# Mutating a nanobody against YchJ

The target is the UPF0225 protein YchJ from Nitrosophilus labii, or possibly one domain of it.

Target sequence: MAPDALTLMKSRYCAYATGKVHYIIKTTHPDNSDYTEDTKRWKEDIALFCKNTDFLKLTVLQFIDGKEEAYVTFSAILSSGELKEKSRFLKKDGKWLYVDGEFN

Starting nanobody, numbered sequentially along the chain: QVQLVESGGGLVQAGGSLRLSCAASGYTFSIYDMGWFRQAPGKEREGVAAMSSRTDRTLYADSVKGRFTISRDKGKNTVYLQMDSLKPEDTATYYCAARLYAQFFLYFDQWGQGTQVTVSS

Co-folded model of the target and the binder:
């Protein structure tokens, strides 16, 4: 279990980079728009992304910690381009989970 | 192969309106989000608006909130960007984009060719 949202975000990045599909699903909050009860296709979609993508660099720009809600702003360099995002995390049943993000 | 085709760009006076359309075709994977990005000469590409295909949840850049509205046709992979109260700083090439995989955050992996929007003062 990740002790805070920053650790969770880094662990999810590593999970994408190493193709740990079950970990991505397990750490996704039910309020996330990708969340689905039928996880078979969800798993297949994540696996295909991981297979076709190299994860080149992760830079954490800001961490705003909190008791039940936290934010991590980061830049990720992928083989197919760059993503910069302010990600939101919520605590559910004592566990930090990824919820959604904002453009940045 | 997924193809994104934008239309509806053009020249318009400040304070005017335009409606952009984007249709996705030829896909064999799920589309999770569709959205709009823009790039002015000499500037980085920036997100404008996005919409979830599953929940219809929308996301807007602060600079366009209240002026731009993203919408979609039900049952199609087509999105629209209604742009009202246009300003010269809205001048840019507008790109349709899509997320085809359940993936890392808001990473868009499919892009259209772009349509020019020019707002004159």
């Amino acid at each position: 279990m990740a002790p805070d949202a920053l650790t969770l975000m880094k662990s999810r990045y590593c999970a994408y980079a190493t193709g740990k599909v079950h970990y991505i699903i397990k750490t996704t909050h039910p309020d996330n728009s990708d969340y689905t009860e039928d996880t078979k296709r969800w798993k297949e979609d994540i696996a295909l992304f991981c297979k076709n993508t190299d994860f080149l660099k992760l830079t954490v720009l800001q961490f705003i910690d909190g008791k039940e809600e936290a934010y991590v702003t980061f830049s990720a360099i992928l083989s197919s381009g760059e993503l910069k995002e302010k990600s939101r995390f919520l605590k559910k049943d004592g566990k930090w989970l990824y919820v959604d993000g904002e453009f940045n | 192969q997924v193809q994104l085709v934008e239309s509806g760009g053009g020249l318009v006076q400040a304070g005017g309106s335009l409606r952009l359309s984007c249709a996705a075709s030829g896909y064999t994977f799920s589309i999770y989000d569709m959205g709009w990005f823009r790039q002015a000469p000499g500037k980085e590409r920036e997100g404008v608006a996005a919409m979830s295909s599953r929940t219809d949840r929308t996301l807007y850049a602060d600079s366009v909130k209240g002026r731009f509205t993203i919408s979609r046709d039900k049952g199609k992979n087509t999105v629209y960007l209604q742009m009202d109260s246009l300003k010269p700083e809205d001048t840019a090439t507008y790109y349709c984009a899509a997320r085809l995989y359940a993936q890392f955050f808001l990473y868009f992996d499919q892009w259209g060719q772009g349509t020019q929007v020019t707002v004159s003062s």

All structures and binding outcomes here are computed predictions, untested by experiment.

## Round 1: Binder positions 101 and 103

Modeled here are aspartate in place of Tyr101 and tyrosine in place of Gln103, and together they appear to impair binding severely. In the starting nanobody, both CDR3 residues lie against the target's Phe49, with Tyr101 also touching Leu48 and Gln103 forming a backbone hydrogen bond to Tyr16. A charge may suit this nonpolar patch poorly, but the variant's pose is too uncertain to tell. The starting nanobody remains the running best.

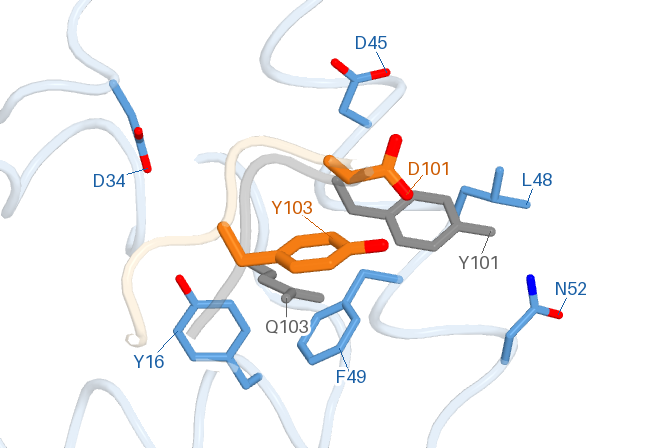
Asp101 and Tyr103 near the target's Tyr16, Leu48 and Phe49, with old side chains gray, new ones orange and target residues blue. Each close-up shows one of several predicted models, with close polar atoms joined by dashes; the description keeps to bonds found in a majority of the models.

## Round 2: Binder positions 105 and 106

Predicted binding with tryptophan in place of Phe105 and isoleucine in place of Leu106 is much weaker. In CDR3, Phe105 rests on the target's Phe74, Leu83, Glu85, Ser87 and Tyr98, while Leu106 hydrogen-bonds to Glu85 through its backbone. A larger ring or a branch near the backbone might disturb this fit, though no reliable pose emerges. Neither mutation is kept.

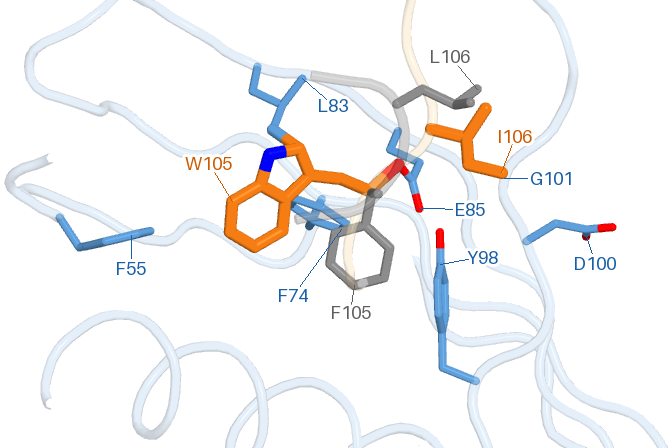
Trp105 and Ile106 with the target's Phe74, Leu83, Glu85 and Tyr98.

## Round 3: Binder positions 99 and 106

With lysine in place of Arg99 and tryptophan in place of Leu106, the binder is predicted to bind more loosely. Lys99, in CDR3, preserves the salt bridge to the target's Asp34. Trp106 reaches the target's Gly101 and Glu102 but loses the backbone bond to Glu85, and binder residues 103 and 107 each lose a hydrogen bond too. The bulky ring may be displacing the loop. Both mutations are dropped.

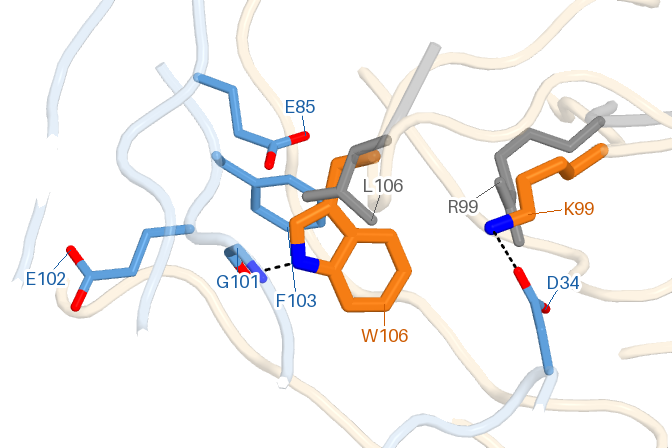
Lys99 and Trp106 with the target's Asp34, Glu85, Gly101 and Phe103.

## Round 4: Binder positions 101 and 105

Benchmarked against the running best, the variant with proline in place of Tyr101 and glutamate in place of Phe105 ranks higher for predicted binding. Glu105 forms a salt bridge with the target's Arg12 while still touching Phe74 and Tyr98, so a site that held an aromatic ring also accommodates a charge.

Pro101 gives up the target's Leu48 and Phe49 but may stiffen CDR3. Its neighbor Ala102 gains a backbone hydrogen bond to the target's Asp34 and a contact with Asp45, while the binder's Tyr32 loses touch with both. Either mutation could drive the gain, and the pair becomes the running best.

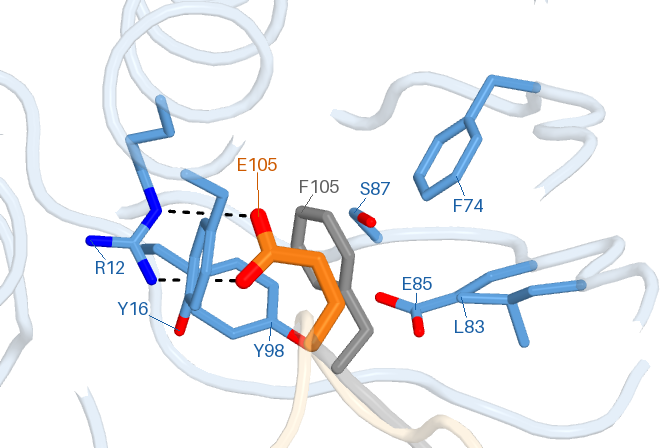
Glutamate in place of Phe105, with the target's Arg12, Phe74 and Tyr98.

## Round 5: Binder positions 50 and 105

For isoleucine in place of Ala50 and tyrosine in place of Glu105, the model expects binding to fall. Ile50, in CDR2, touches the target's Phe103 as alanine does, but the binder's Phe37 loses that contact. Tyr105 offers the target's Arg12 a neutral hydrogen bond instead of a salt bridge, plausibly a poorer match. The running best stands.

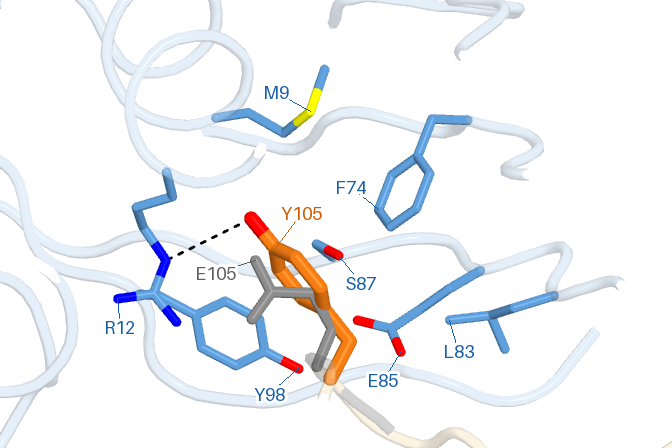
Tyrosine in place of Glu105, with the target's Arg12, Phe74, Glu85 and Tyr98.

## Round 6: Binder positions 54 and 104

This round models lysine in place of Arg54 and leucine in place of Phe104, which appear to weaken binding. Lys54, in CDR2, retains the hydrogen bond to the backbone of the target's Tyr35. Phe104, in CDR3, sits in a largely aromatic pocket, where leucine still reaches the target's Tyr16, Phe49, Leu78 and Leu83 but misses Tyr13, Phe55 and Phe74. Incomplete filling is a likely cause, and the pair is discarded.

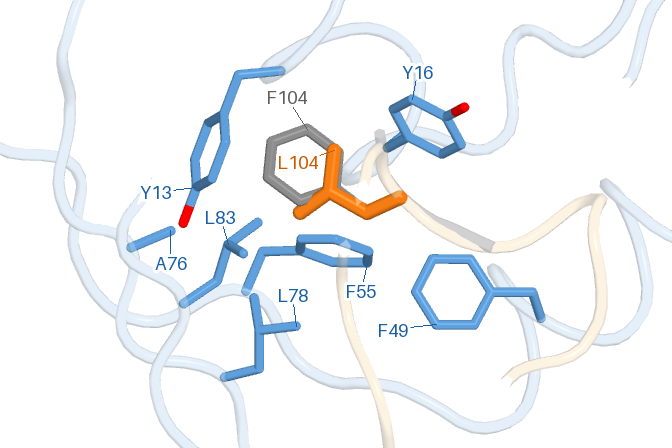
Leucine in place of Phe104, among the target's Tyr13, Tyr16, Phe49 and Phe55.

## Round 7: Binder positions 32 and 103

Computed binding with arginine in place of Tyr32 and serine in place of Gln103 is stronger. Tyr32, in CDR1, has no lasting contact by now, whereas arginine forms a salt bridge with the target's Asp34. An unfavorable approach between that aspartate and the binder's Asp33 also disappears. Ser103 still touches the target's Phe49, without the backbone bond to Tyr16. Better charge matching may explain the gain, and both mutations join the running best.

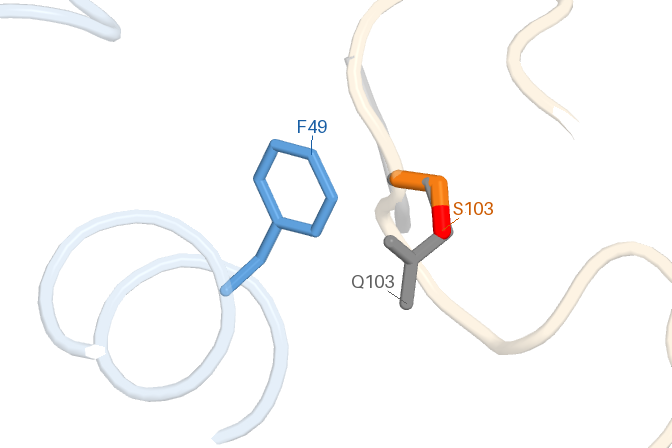
Serine in place of Gln103, beside the target's Phe49.

## Round 8: Binder positions 29 and 53

With serine in place of Phe29 and threonine in place of Ser53, the model suggests that the binder likely binds tighter. Neither position, in CDR1 and CDR2 respectively, holds a persistent target contact before or after, so any effect is presumably indirect. Nearby, the binder's Ser52 and Arg54 gain hydrogen bonds to the target's Ser33, perhaps because CDR2 settles differently. Both mutations are carried forward.

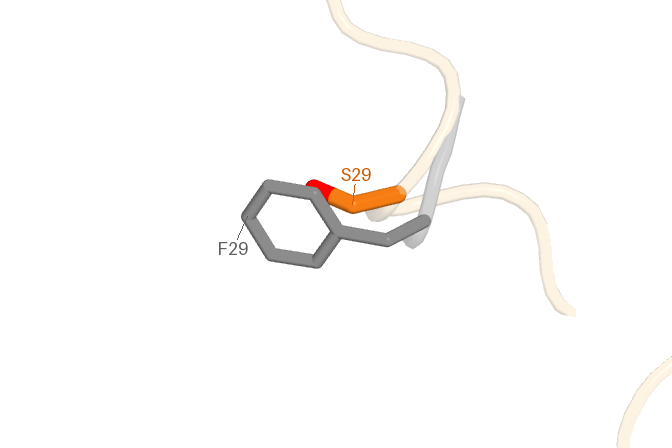
Serine in place of Phe29, with no target residue close enough to draw.

## Round 9: Binder positions 102 and 104

Against the running best, the variant with valine in place of Ala102 and leucine in place of Phe104 ranks far lower for predicted binding. Leucine again misses the target's Tyr13, Phe55 and Phe74. Val102 adds contacts with the target's Tyr16 and Phe49, yet the binder's Arg32 loses its salt bridge and CDR2 loses its bonds to Ser33. The larger valine may shift the loops, compounding an underfilled pocket. Neither is kept.

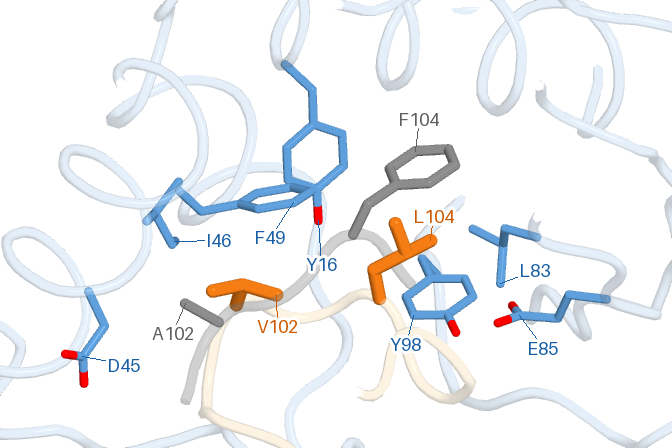
Val102 and Leu104 with the target's Tyr16, Asp45, Ile46 and Phe49.

## Round 10: Binder positions 101 and 105

For phenylalanine in place of Pro101 and aspartate in place of Glu105, binding is expected to fall. Proline touches only the target's Asp45, while phenylalanine also reaches Asp34, Thr36, Arg41 and Trp42. The shorter Asp105 keeps the Arg12 salt bridge but loses Phe74 and brings its charge near the target's Glu85. That repulsion, or the loss of proline's rigidity, may outweigh the added contacts. The running best is unchanged.

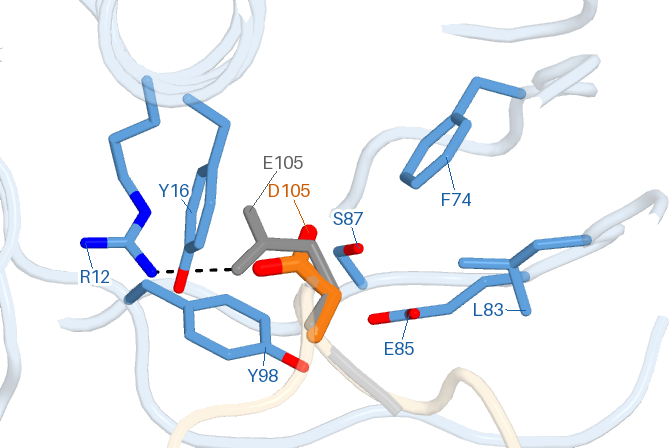
Aspartate in place of Glu105, with the target's Arg12, Phe74 and Glu85.

## Round 11: Binder positions 57 and 105

Modeled next are tyrosine in place of Arg57 and arginine in place of Glu105, which appear to impair binding greatly. Tyr57, in CDR2, only grazes the target's Asp100, arginine's salt-bridge partner. Arg105 abandons the like-charged Arg12 and lies against the target's Asp100 and Gly101. Losing two salt bridges probably accounts for much of the drop, and both mutations are rejected.

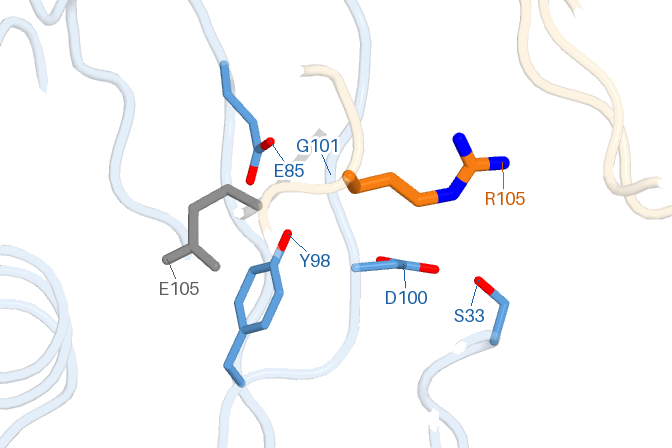
Arginine in place of Glu105, with the old binder overlaid on the new pose, near the target's Glu85, Tyr98 and Asp100.

## Round 12: Binder positions 106 and 109

Predicted binding with lysine in place of Leu106 and tryptophan in place of Asp109 is far weaker. In the running best, Leu106 bonds to the target's Glu85 through its backbone and touches Gly101, while Asp109, later in CDR3, just brushes Phe49. The variant cannot be placed reliably, so contacts offer no explanation. It is set aside.

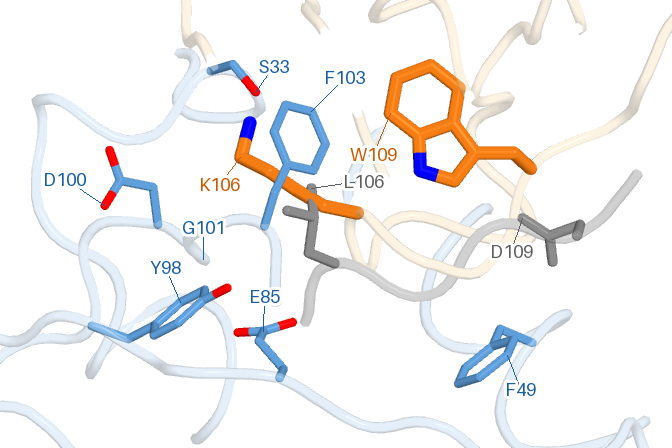
Lys106 and Trp109 with the target's Phe49, Glu85 and Gly101.

## Round 13: Binder positions 105 and 107

With glycine in place of Glu105 and threonine in place of Tyr107, the binder is predicted to bind more loosely. Glycine has no side chain to pair with the target's Arg12. Tyr107, in CDR3, covers the target's Phe49, Leu78 and Leu83 and hydrogen-bonds to Ser80 and Gly81, whereas threonine keeps only Phe49 and Leu78. Both truncations plausibly contribute, and neither is retained.

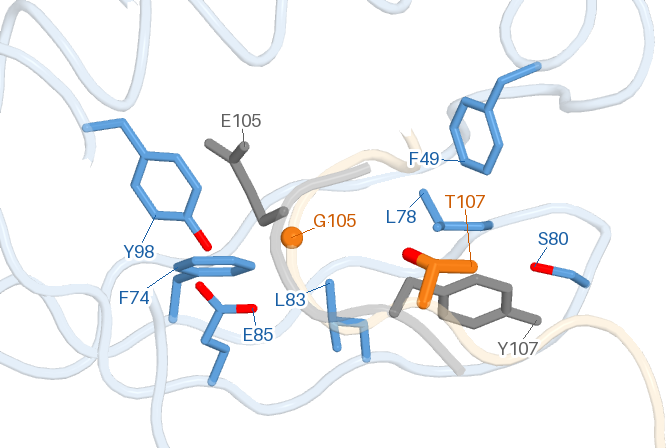
Gly105 and Thr107 with the target's Phe49, Leu78, Ser80 and Tyr98.

## Round 14: Binder positions 99 and 104

Compared with the running best, the variant with lysine in place of Arg99 and tyrosine in place of Phe104 ranks lower for predicted binding. Lys99 keeps the salt bridge to the target's Asp34, and Tyr104 touches the same pocket residues as phenylalanine. With only the binder's Ser52 losing a hydrogen bond, the contacts explain little. Burying a hydroxyl may be costly, or lysine may substitute imperfectly, as it might in round 3. The running best stays.

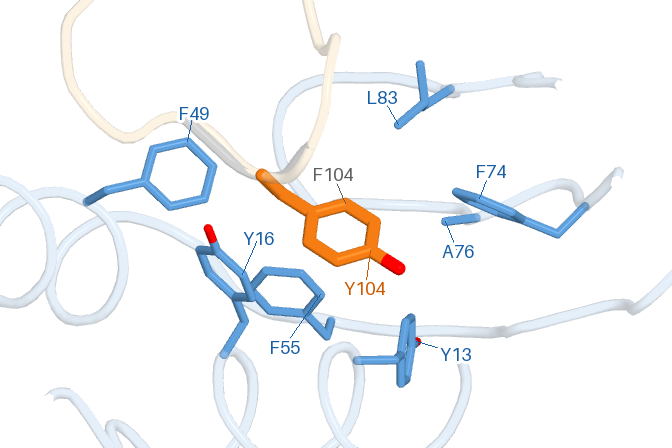
Tyrosine in place of Phe104, among the target's Tyr13, Tyr16, Phe55 and Phe74.

## Round 15: Binder positions 105 and 106

For methionine in place of both Glu105 and Leu106, the model expects binding to fall sharply. Met105 still touches the target's Phe74 and Tyr98 but cannot form a salt bridge with Arg12, suggesting that nonpolar contact alone serves this site less well. Met106 keeps the backbone bond to Glu85. Elsewhere, the binder's Glu44 loses its salt bridge to the target's Lys84, and CDR2 lets go of Ser33. The pair is dropped.

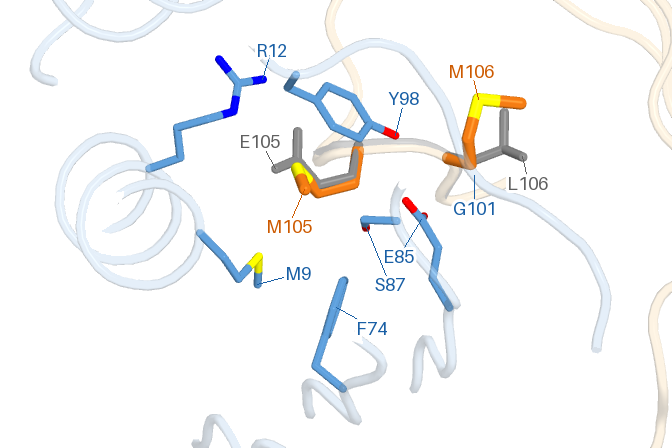
Met105 and Met106 with the target's Arg12, Phe74, Glu85 and Tyr98.

## Round 16: Binder positions 54 and 103

Modeled here are asparagine in place of Arg54 and valine in place of Ser103, and they appear to impair binding severely. Asn54 keeps the hydrogen bond to the backbone of the target's Ser33 but loses the one to Tyr35, and the binder's Ser52 loses its own bond to Ser33. Val103 touches the target's Phe49 just as serine does. These modest changes do not fully explain so large a drop. Neither mutation is kept.

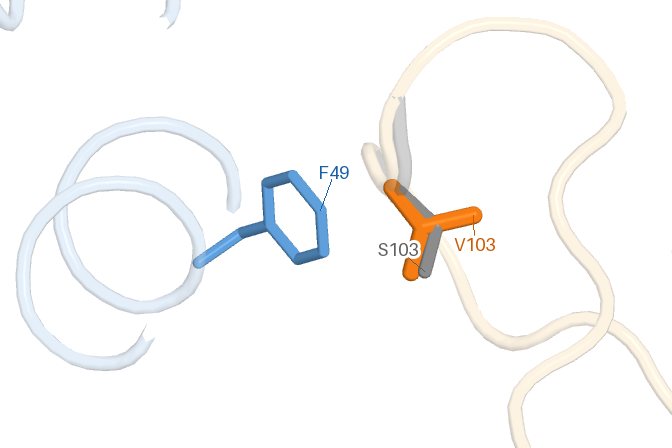
Valine in place of Ser103, beside the target's Phe49.

## What the target wants

The best design overall comes from round 8. It carries Ser29, Arg32, Thr53, Pro101, Ser103 and Glu105, and its predicted binding is far better than that of the starting nanobody.

Final sequence: QVQLVESGGGLVQAGGSLRLSCAASGYTSSIRDMGWFRQAPGKEREGVAAMSTRTDRTLYADSVKGRFTISRDKGKNTVYLQMDSLKPEDTATYYCAARLPASFELYFDQWGQGTQVTVSS

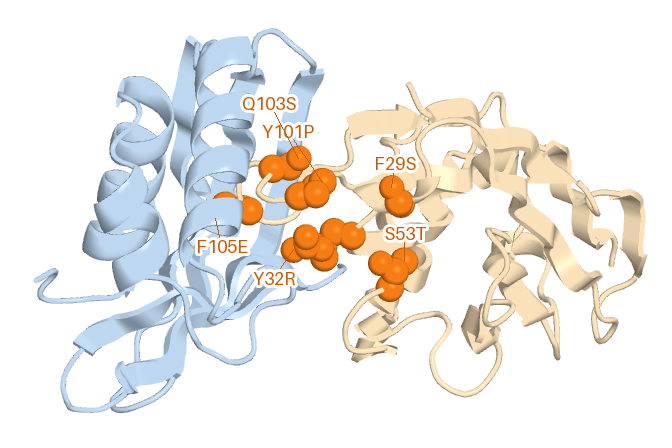
The final complex, with the target pale blue, the binder pale orange and side chains that differ from the start shown as orange spheres.

Because the mutations come in pairs, individual preferences remain inferences. The predictions favor a CDR3 anchored by two rings: phenylalanine at 104, filling the pocket around the target's Tyr13, Tyr16, Phe49, Phe55 and Phe74, and tyrosine at 107, reaching Ser80 and Gly81. Between them, they favor glutamate at 105 to pair with the target's Arg12, and leucine at 106 with its backbone bonded to Glu85. Compact proline, alanine and serine suit binder positions 101 to 103.

Around this core, the predictions favor arginines: at 32 and 99 for the target's Asp34, at 57 for Asp100, and at 54 for the backbone of Ser33 and Tyr35. They disfavor shrinking either ring, removing or reversing the charge at 105, replacing Leu106, and adding bulk at 101 to 103. Extra contacts alone do not improve predicted binding when they come at the expense of charge pairing or existing hydrogen bonds.